# Side-chain requirements of a minibinder for ABC-three component system middle component 5

The target is ABC-three component system middle component 5, from Burkholderiales.

Target sequence: MLIYHPALDAYHCVFRVLALLSEYDEIEKDRLQILDFVLCFPSVASAFRLPPGAAKAKRAMSSSDSPYRSPMNPKGMFMSLTKTQDAAIACLEAAALLRRDQAVDVDVRRADKILPFELQERVDALKVLEAPFFKDMLPLLMSLPLRGPDGLKARSGLAEYRYDSP

Starting binder sequence: MSKELKERAEKLLEKGENGIPYTEEDVKELIEIYEENREELKSSISLFFADAAIKALKDFLKKGLDEDTQEQIGAIINQYLKVNDD

The predicted pose of the binder on its target:
Amino acid sequence: MLIYHPALDAYHCVFRVLALLSEYDEIEKDRLQILDFVLCFPSVASAFRLPPGAAKAKRAMSSSDSPYRSPMNPKGMFMSLTKTQDAAIACLEAAALLRRDQAVDVDVRRADKILPFELQERVDALKVLEAPFFKDMLPLLMSLPLRGPDGLKARSGLAEYRYDSP
Amino acid sequence: MSKELKERAEKLLEKGENGIPYTEEDVKELIEIYEENREELKSSISLFFADAAIKALKDFLKKGLDEDTQEQIGAIINQYLKVNDD
């Protein structure tokens, strides 16, 4: 049962990862973690240094925002969420529903295996529920390079916590 | 989840939090915890996750318990305790 942090629900995290990989076949793991964080906590995108033209995506995200989806400690929540994501990725990899290259900071890729119906149903429902993220914000964040002074990591302000938290 | 299973899982989590590497016997214990708890699960989603976690742990035994695997084991224990808490 989720009481304080629905983002830390292991089942929900699996559906979020699968939903992201249904939109893009391959995503860098570090990017995936930032995308998932924004999906869980739309309000954090307000603090991101986003490129010109992002106002529409930000407005779409915030129009249905809930106080229960605003983290009290964004940095601590991001660190905790990465642990949940690691467990989800490990389980999905073991179930042959995703693959990852262990050699480098490399892409997480959805495997070719057909999802069981109940999992696909939950993925589809999530994409409907969070349509402003999937339709407006996700393409914007995917258009940015991951690294560099204007990359997603630098723009999010979360890169500093990654270097401090292995 | 029974009190006994919770206590067994908490012992394993504490070991990792104290920086002590998980052994093959720790992984086998975690598999047993998941298998015992699985008998109480009813939903197809929770059964899927239990089976996926068990398979992941068994695969770790075959690959060996390197540093990346150590981190993944800790994450699996932590998720088990959060998902099955009260």

All structures and binding effects described here are computed rather than measured.

## Helix 3 and its neighbours

The first design changes F to V at position 49, and may well bind less tightly than its parent, the starting sequence. In the parent, F49 on binder helix 3 rests against target Y11. Valine is shorter and has no ring, so it probably cannot cover the tyrosine as well, although the edited binder cannot be placed reliably on the target.

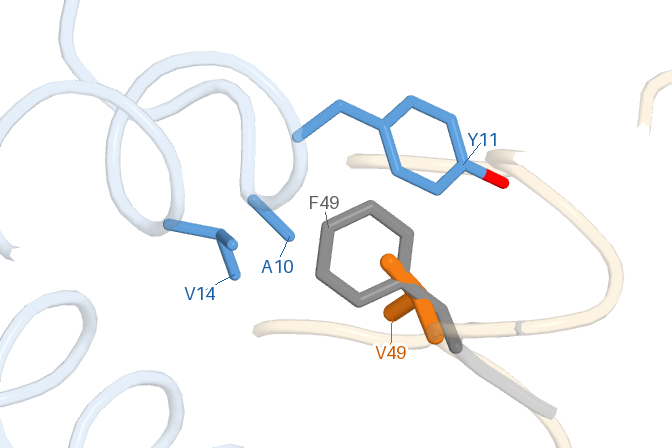
F to V at position 49, with the old side chain gray, the new one orange and target A10, Y11 and V14 blue. Dashes in these pictures mark polar contacts in a single prediction; the text counts only contacts that most of the models share.

If the parent receives I to H at position 45 and F to L at position 48, it is predicted to bind less strongly. Binder I45 lies against target Y11, E118 and R122, while F48 covers target A95, L97 and L119. The edits add polarity and remove bulk, either of which could spoil this packing, but the resulting arrangement is uncertain.

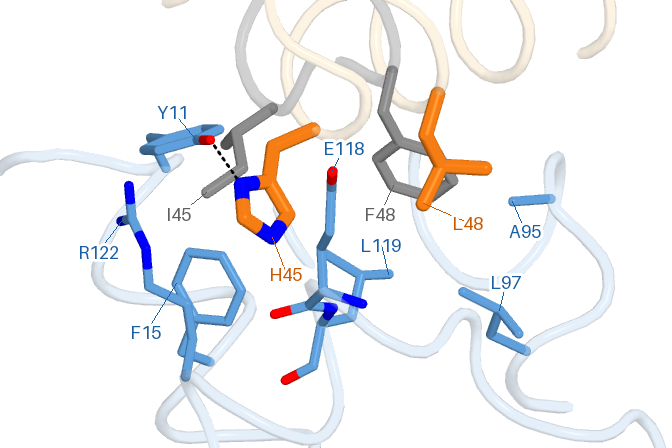
I to H at position 45 and F to L at position 48, among target Y11, A95, L97, E118, L119 and R122.

The sequence containing F to A at position 48, F to V at position 49 and D to T at position 59 is expected to bind more loosely. No dependable complex emerges. Binder D59 only grazes target A94 in the parent, so removal of both aromatic rings is the likelier cause.

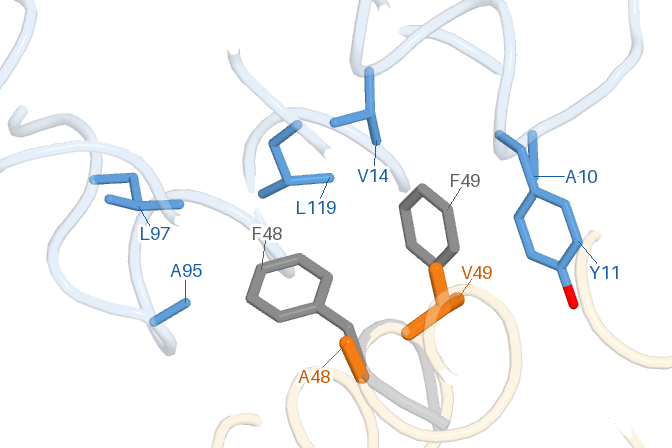
F to A at position 48 and F to V at position 49, overlaid on the parent's pose near target Y11, A95, L97 and L119.

Introduced together, S to A at position 44, K to H at position 55 and A to S at position 56 loosen predicted binding. The parent's S44 hydrogen-bonds to target E118, its K55 lies along target A94 and bonds to that backbone, and its A56 brushes target A90 and A94. Histidine may lack lysine's reach, and serine may suit the alanines poorly, but the new contacts are unresolved.

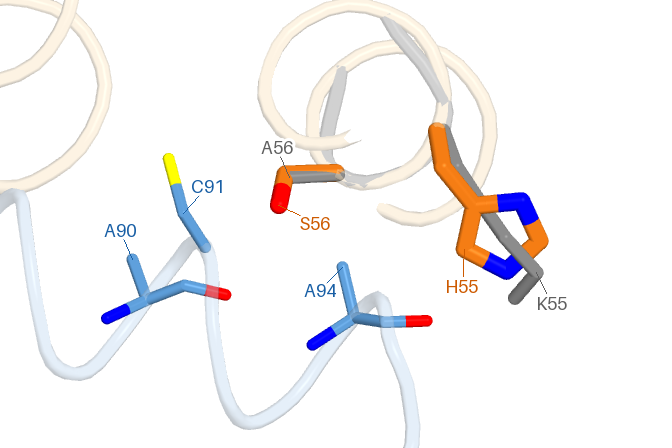
K to H at position 55 and A to S at position 56, overlaid on the parent's pose beside target A90, C91 and A94.

A design with F to E at position 49 and Q to N at position 79 may well bind less tightly than the parent, by prediction. Glutamate puts a charge where a ring meets target Y11, and asparagine shortens a helix 4 side chain that reaches target A10 and A87. Either could be costly, and the binder finds no clear placement.

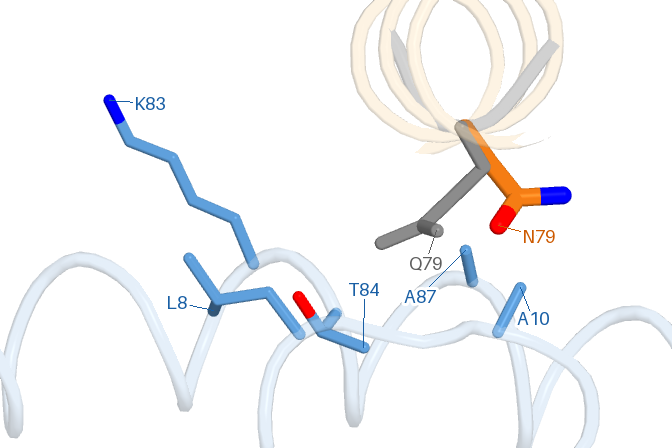
Q to N at position 79, overlaid on the parent's pose near target L8, A10, T84 and A87.

If the only edit is I to R at position 45, the binder is expected to bind less strongly. Its position on the target becomes uncertain. Although target E118 offers an opposite charge, target R122 is also close, and the result suggests that this site prefers hydrocarbon packing along those long side chains.

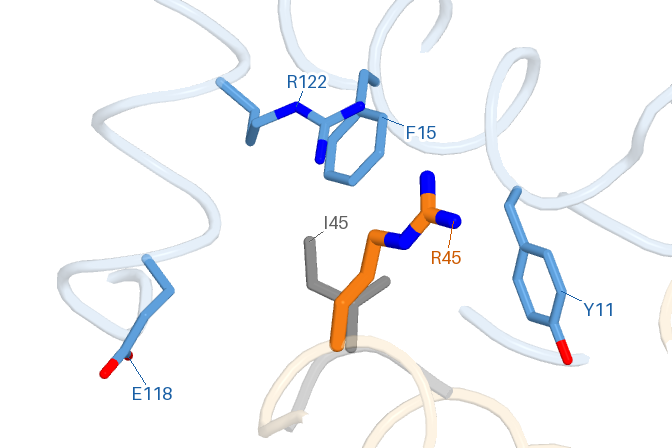
I to R at position 45, with target Y11, F15, E118 and R122.

## Helix 4 alongside helix 3

The sequence carrying F to L at position 49 and A to F at position 75 is modelled as binding more loosely. In the parent, the small A75 of helix 4 sits directly on target A87, where a phenyl ring might be crowded. Leucine also removes the ring facing target Y11. No trustworthy structure distinguishes these explanations.

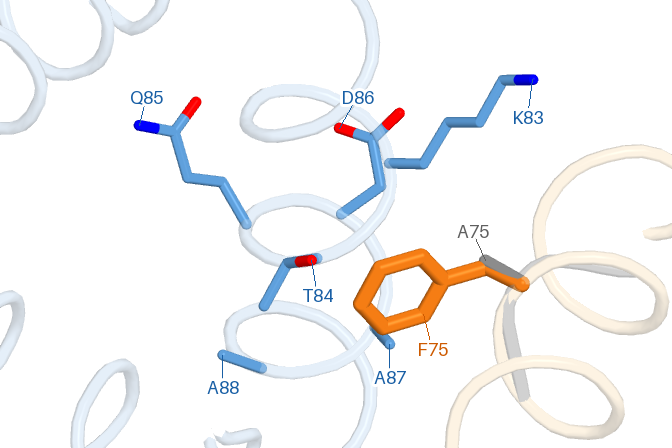
A to F at position 75, overlaid on the parent's pose against target K83 through A88.

Built into the parent, S to A at position 44, A to V at position 75 and D to N at position 86 greatly tighten predicted binding. Binder V75 keeps the contact with target A87 and adds target K83, suggesting that modest extra bulk fills available space. Binder A44 leans on target E118 in place of the hydrogen bond, while the binder's terminal residue 86 makes no lasting contact in either form.

Elsewhere, binder F49, A56 and F60 gain contacts with target F15, C91 and A90, respectively, and binder I45 leaves target Y11. No single edit can be credited, and all three pass into the new parent.

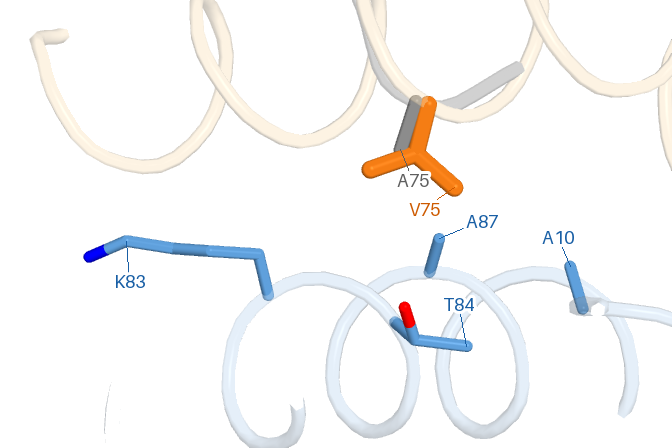
A to V at position 75, with the old binder overlaid on the new pose near target A10, K83, T84 and A87.

The design with I to L at position 45 and K to R at position 82 may well have higher predicted affinity than this parent. Binder L45 retains target E118 and R122 and also reaches target F15 and L119, perhaps because leucine branches farther from the backbone. Binder R82 stays on target Y4 but lacks lysine's contact with target D9. Their contributions are not separated, and both edits are carried forward.

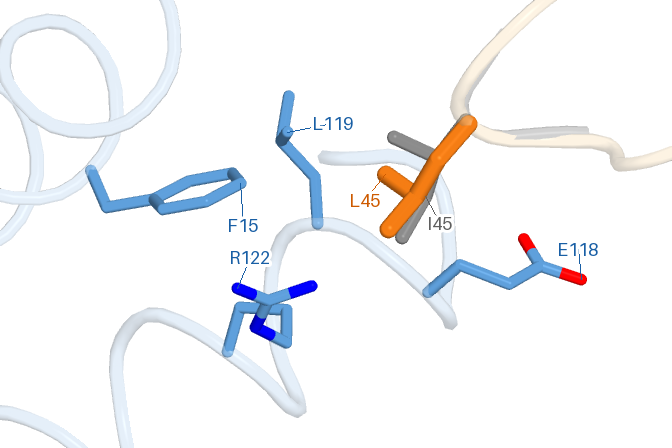
I to L at position 45, among target F15, E118, L119 and R122.

If this binder is edited by Q to D at position 72, it is predicted to bind far less strongly. Binder Q72, on helix 4, lies against target D86 and A87, whereas the aspartate design has no well-defined bound arrangement. A shorter, negative side chain plausibly both loses packing and repels target D86.

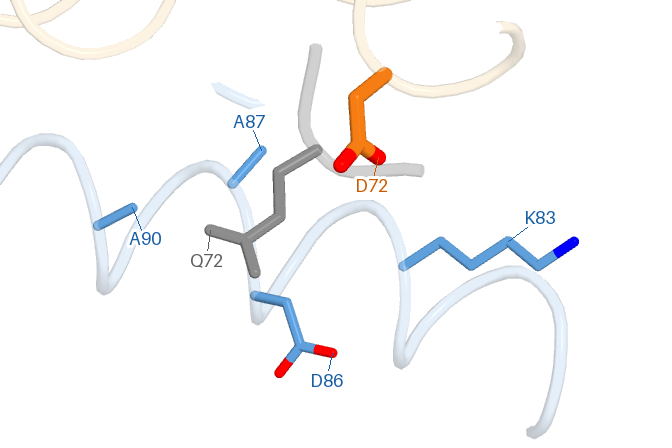
Q to D at position 72, facing target K83, D86, A87 and A90.

## Along the length of helix 3

The sequence containing A to K at position 44 and L to F at position 45 is computed to bind more loosely. Binder K44 adds a salt bridge to target E118, but F45 trades target E118 and R122 for Y11. Binder F49 also loses target F15 while gaining A10 and C91. The larger ring may disturb the fit by more than the ion pair repays.

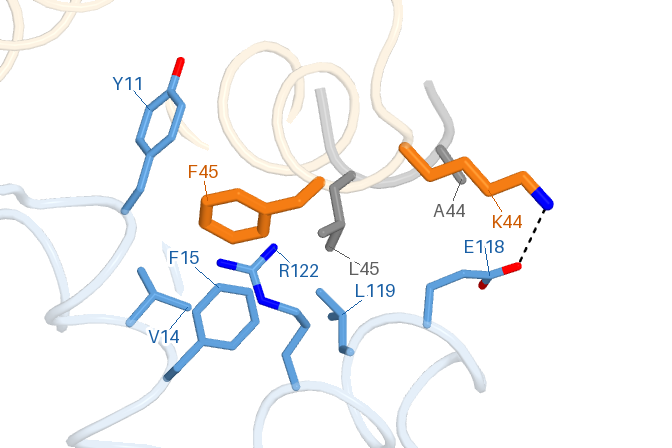
A to K at position 44 and L to F at position 45, near target Y11, F15, E118, L119 and R122.

Placed in the parent, D to N at position 59 tightens predicted binding, and the edit is kept. Both side chains only skim target A94, so the contacts do not explain the gain. Because asparagine preserves size while removing a negative charge, an electrostatic effect is possible.

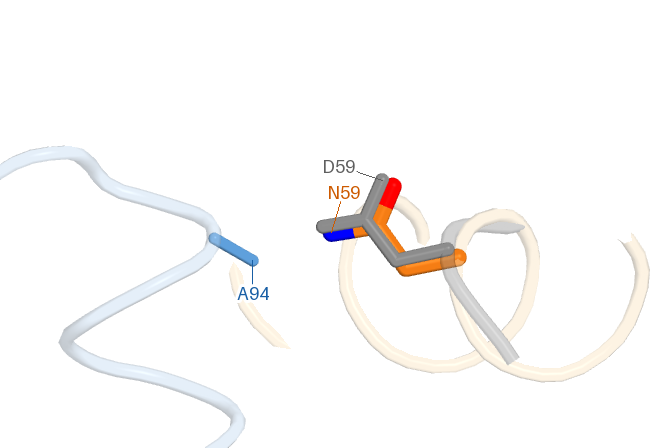
D to N at position 59, beside target A94.

## Helix 2 and the contact faces of helices 3 and 4

A design combining E to K at position 36 with Q to D at position 72 may well have far lower predicted affinity than the parent. Binder position 36, on helix 2, has no stable target contact before or after. Binder D72 only brushes target D86, A87 and A90, V75 loses target T84, and R82 loses a hydrogen bond to the backbone of target L8. Given its earlier effect alone, the aspartate is the probable cause.

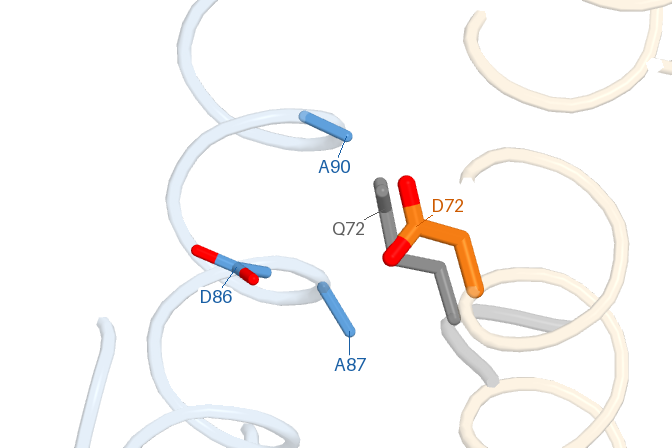
Q to D at position 72, with target D86, A87 and A90.

If the parent takes Y to H at position 34, F to L at position 49 and F to W at position 60, it is expected to bind far less strongly. Binder F49 spans target Y11, V14 and F15, but L49 retains only Y11, albeit with a backbone hydrogen bond. Binder W60 stays on target A90, and H34 loses a faint touch on target Y11. Binder A44 also parts from target E118, and V75 from target K83 and T84. Reduced coverage at position 49 would fit the earlier designs, though it is not isolated here.

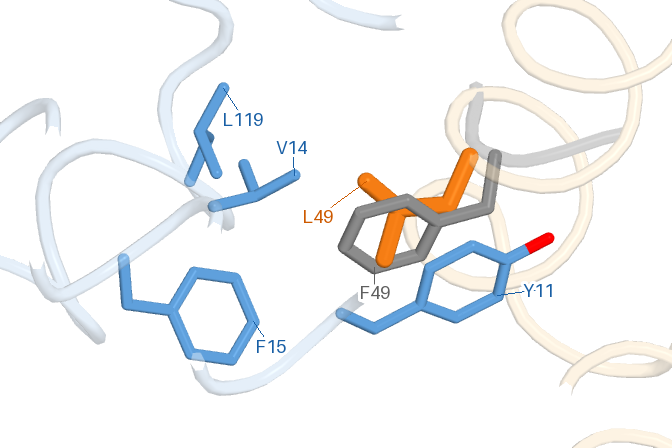
F to L at position 49, against target Y11, V14, F15 and L119.

The sequence with Q to D at position 72 and R to K at position 82 is predicted to bind much more loosely. The parent's R82 rests on target Y4 and hydrogen-bonds to the L8 backbone. The new complex is too uncertain to show whether lysine does likewise, and the aspartate alone could account for the loss.

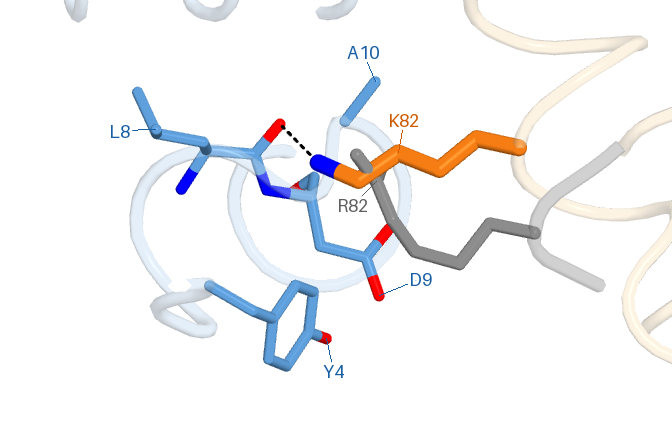
R to K at position 82, near target Y4, L8, D9 and A10.

Engineered into the parent, A to V at position 52 and R to V at position 82 loosen modelled binding. Binder V52 keeps target C91 and gains A95, which binder F48 loses, hinting at competition for space. Binder V82 touches target L2 and Y4, but its side chain cannot hydrogen-bond to the L8 backbone, and binder V75 leaves target T84. Either edit could be responsible.

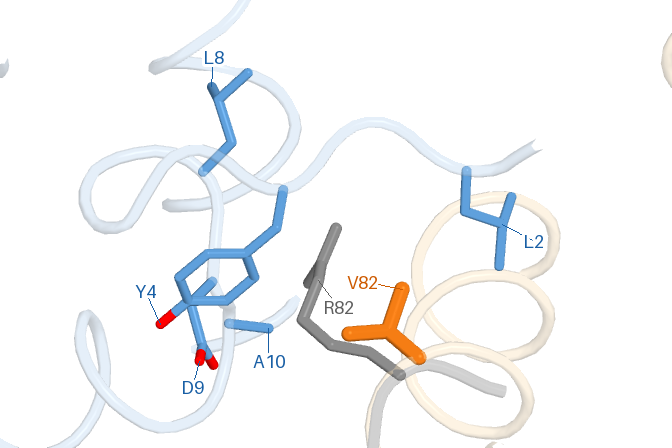
R to V at position 82, among target L2, Y4, L8, D9 and A10.

The design with Y to L at position 34 and L to F at position 45 may well fall below the parent in predicted affinity. Binder L34 loses the glancing contact with target Y11. Binder F45 again gains target Y11 at the expense of E118, and R82 loses its bond to the target L8 backbone. The ring may shift how the binder sits, although it is never examined alone.

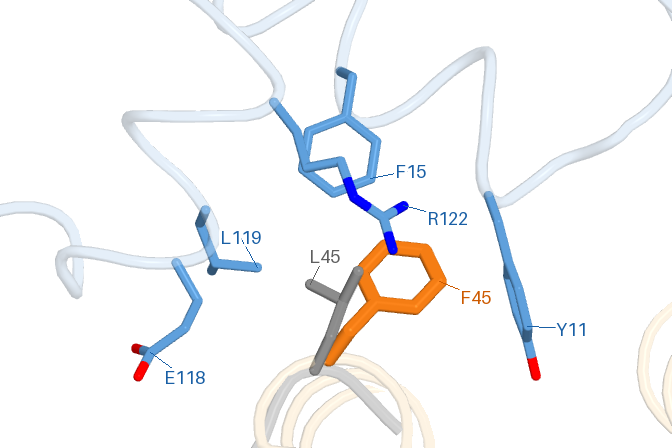
L to F at position 45, with target Y11, F15, E118, L119 and R122.

## The interface as a whole

The best design carries S to A at position 44, I to L at position 45, D to N at position 59, A to V at position 75, K to R at position 82 and D to N at position 86. Its interface is modelled with confidence, and it is predicted to bind far more tightly than the start.

Final binder sequence: MSKELKERAEKLLEKGENGIPYTEEDVKELIEIYEENREELKSALSLFFADAAIKALKNFLKKGLDEDTQEQIGVIINQYLRVNDN

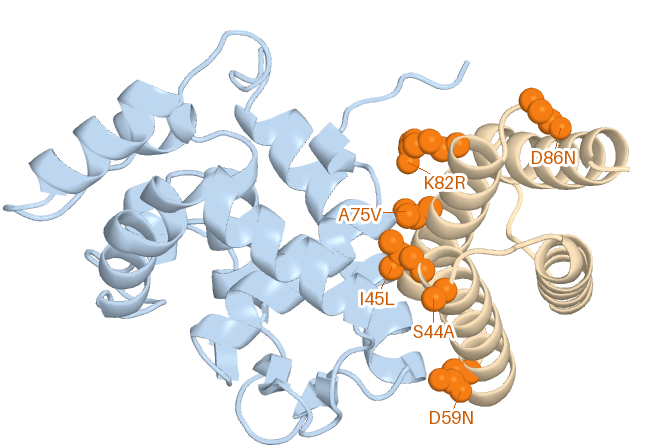
The final complex, with the target pale blue, the binder pale orange and side chains that differ from the start as orange spheres.

The predictions favor a largely nonpolar face on binder helix 3. Phenylalanine at 49 covers target Y11, V14 and F15, phenylalanine at 48 covers target A95, L97 and L119, and leucine at 45 fits among target F15, E118, L119 and R122. Alanines at 52 and 56 accommodate target C91, with binder A44, K55 and F60 meeting target E118, A94 and A90. At binder position 59, neutral asparagine is preferred to aspartate.

On helix 4, they favor glutamine at 72 against target D86 and A87, and a compact hydrophobe, valine, at 75 against target K83, T84 and A87. The long polar side chains of binder Q79 and R82 supply hydrogen bonds to the target segment from L8 to A10, while binder V83 adds packing on target Y11.

The predictions argue most directly against aspartate at binder position 72, arginine at 45 and valine at 49, and every design lacking F49 fares worse. Smaller residues at 48, rings at 45 or 75, and valine at 52 or 82 also appear unfavorable, though that evidence comes only from combined edits.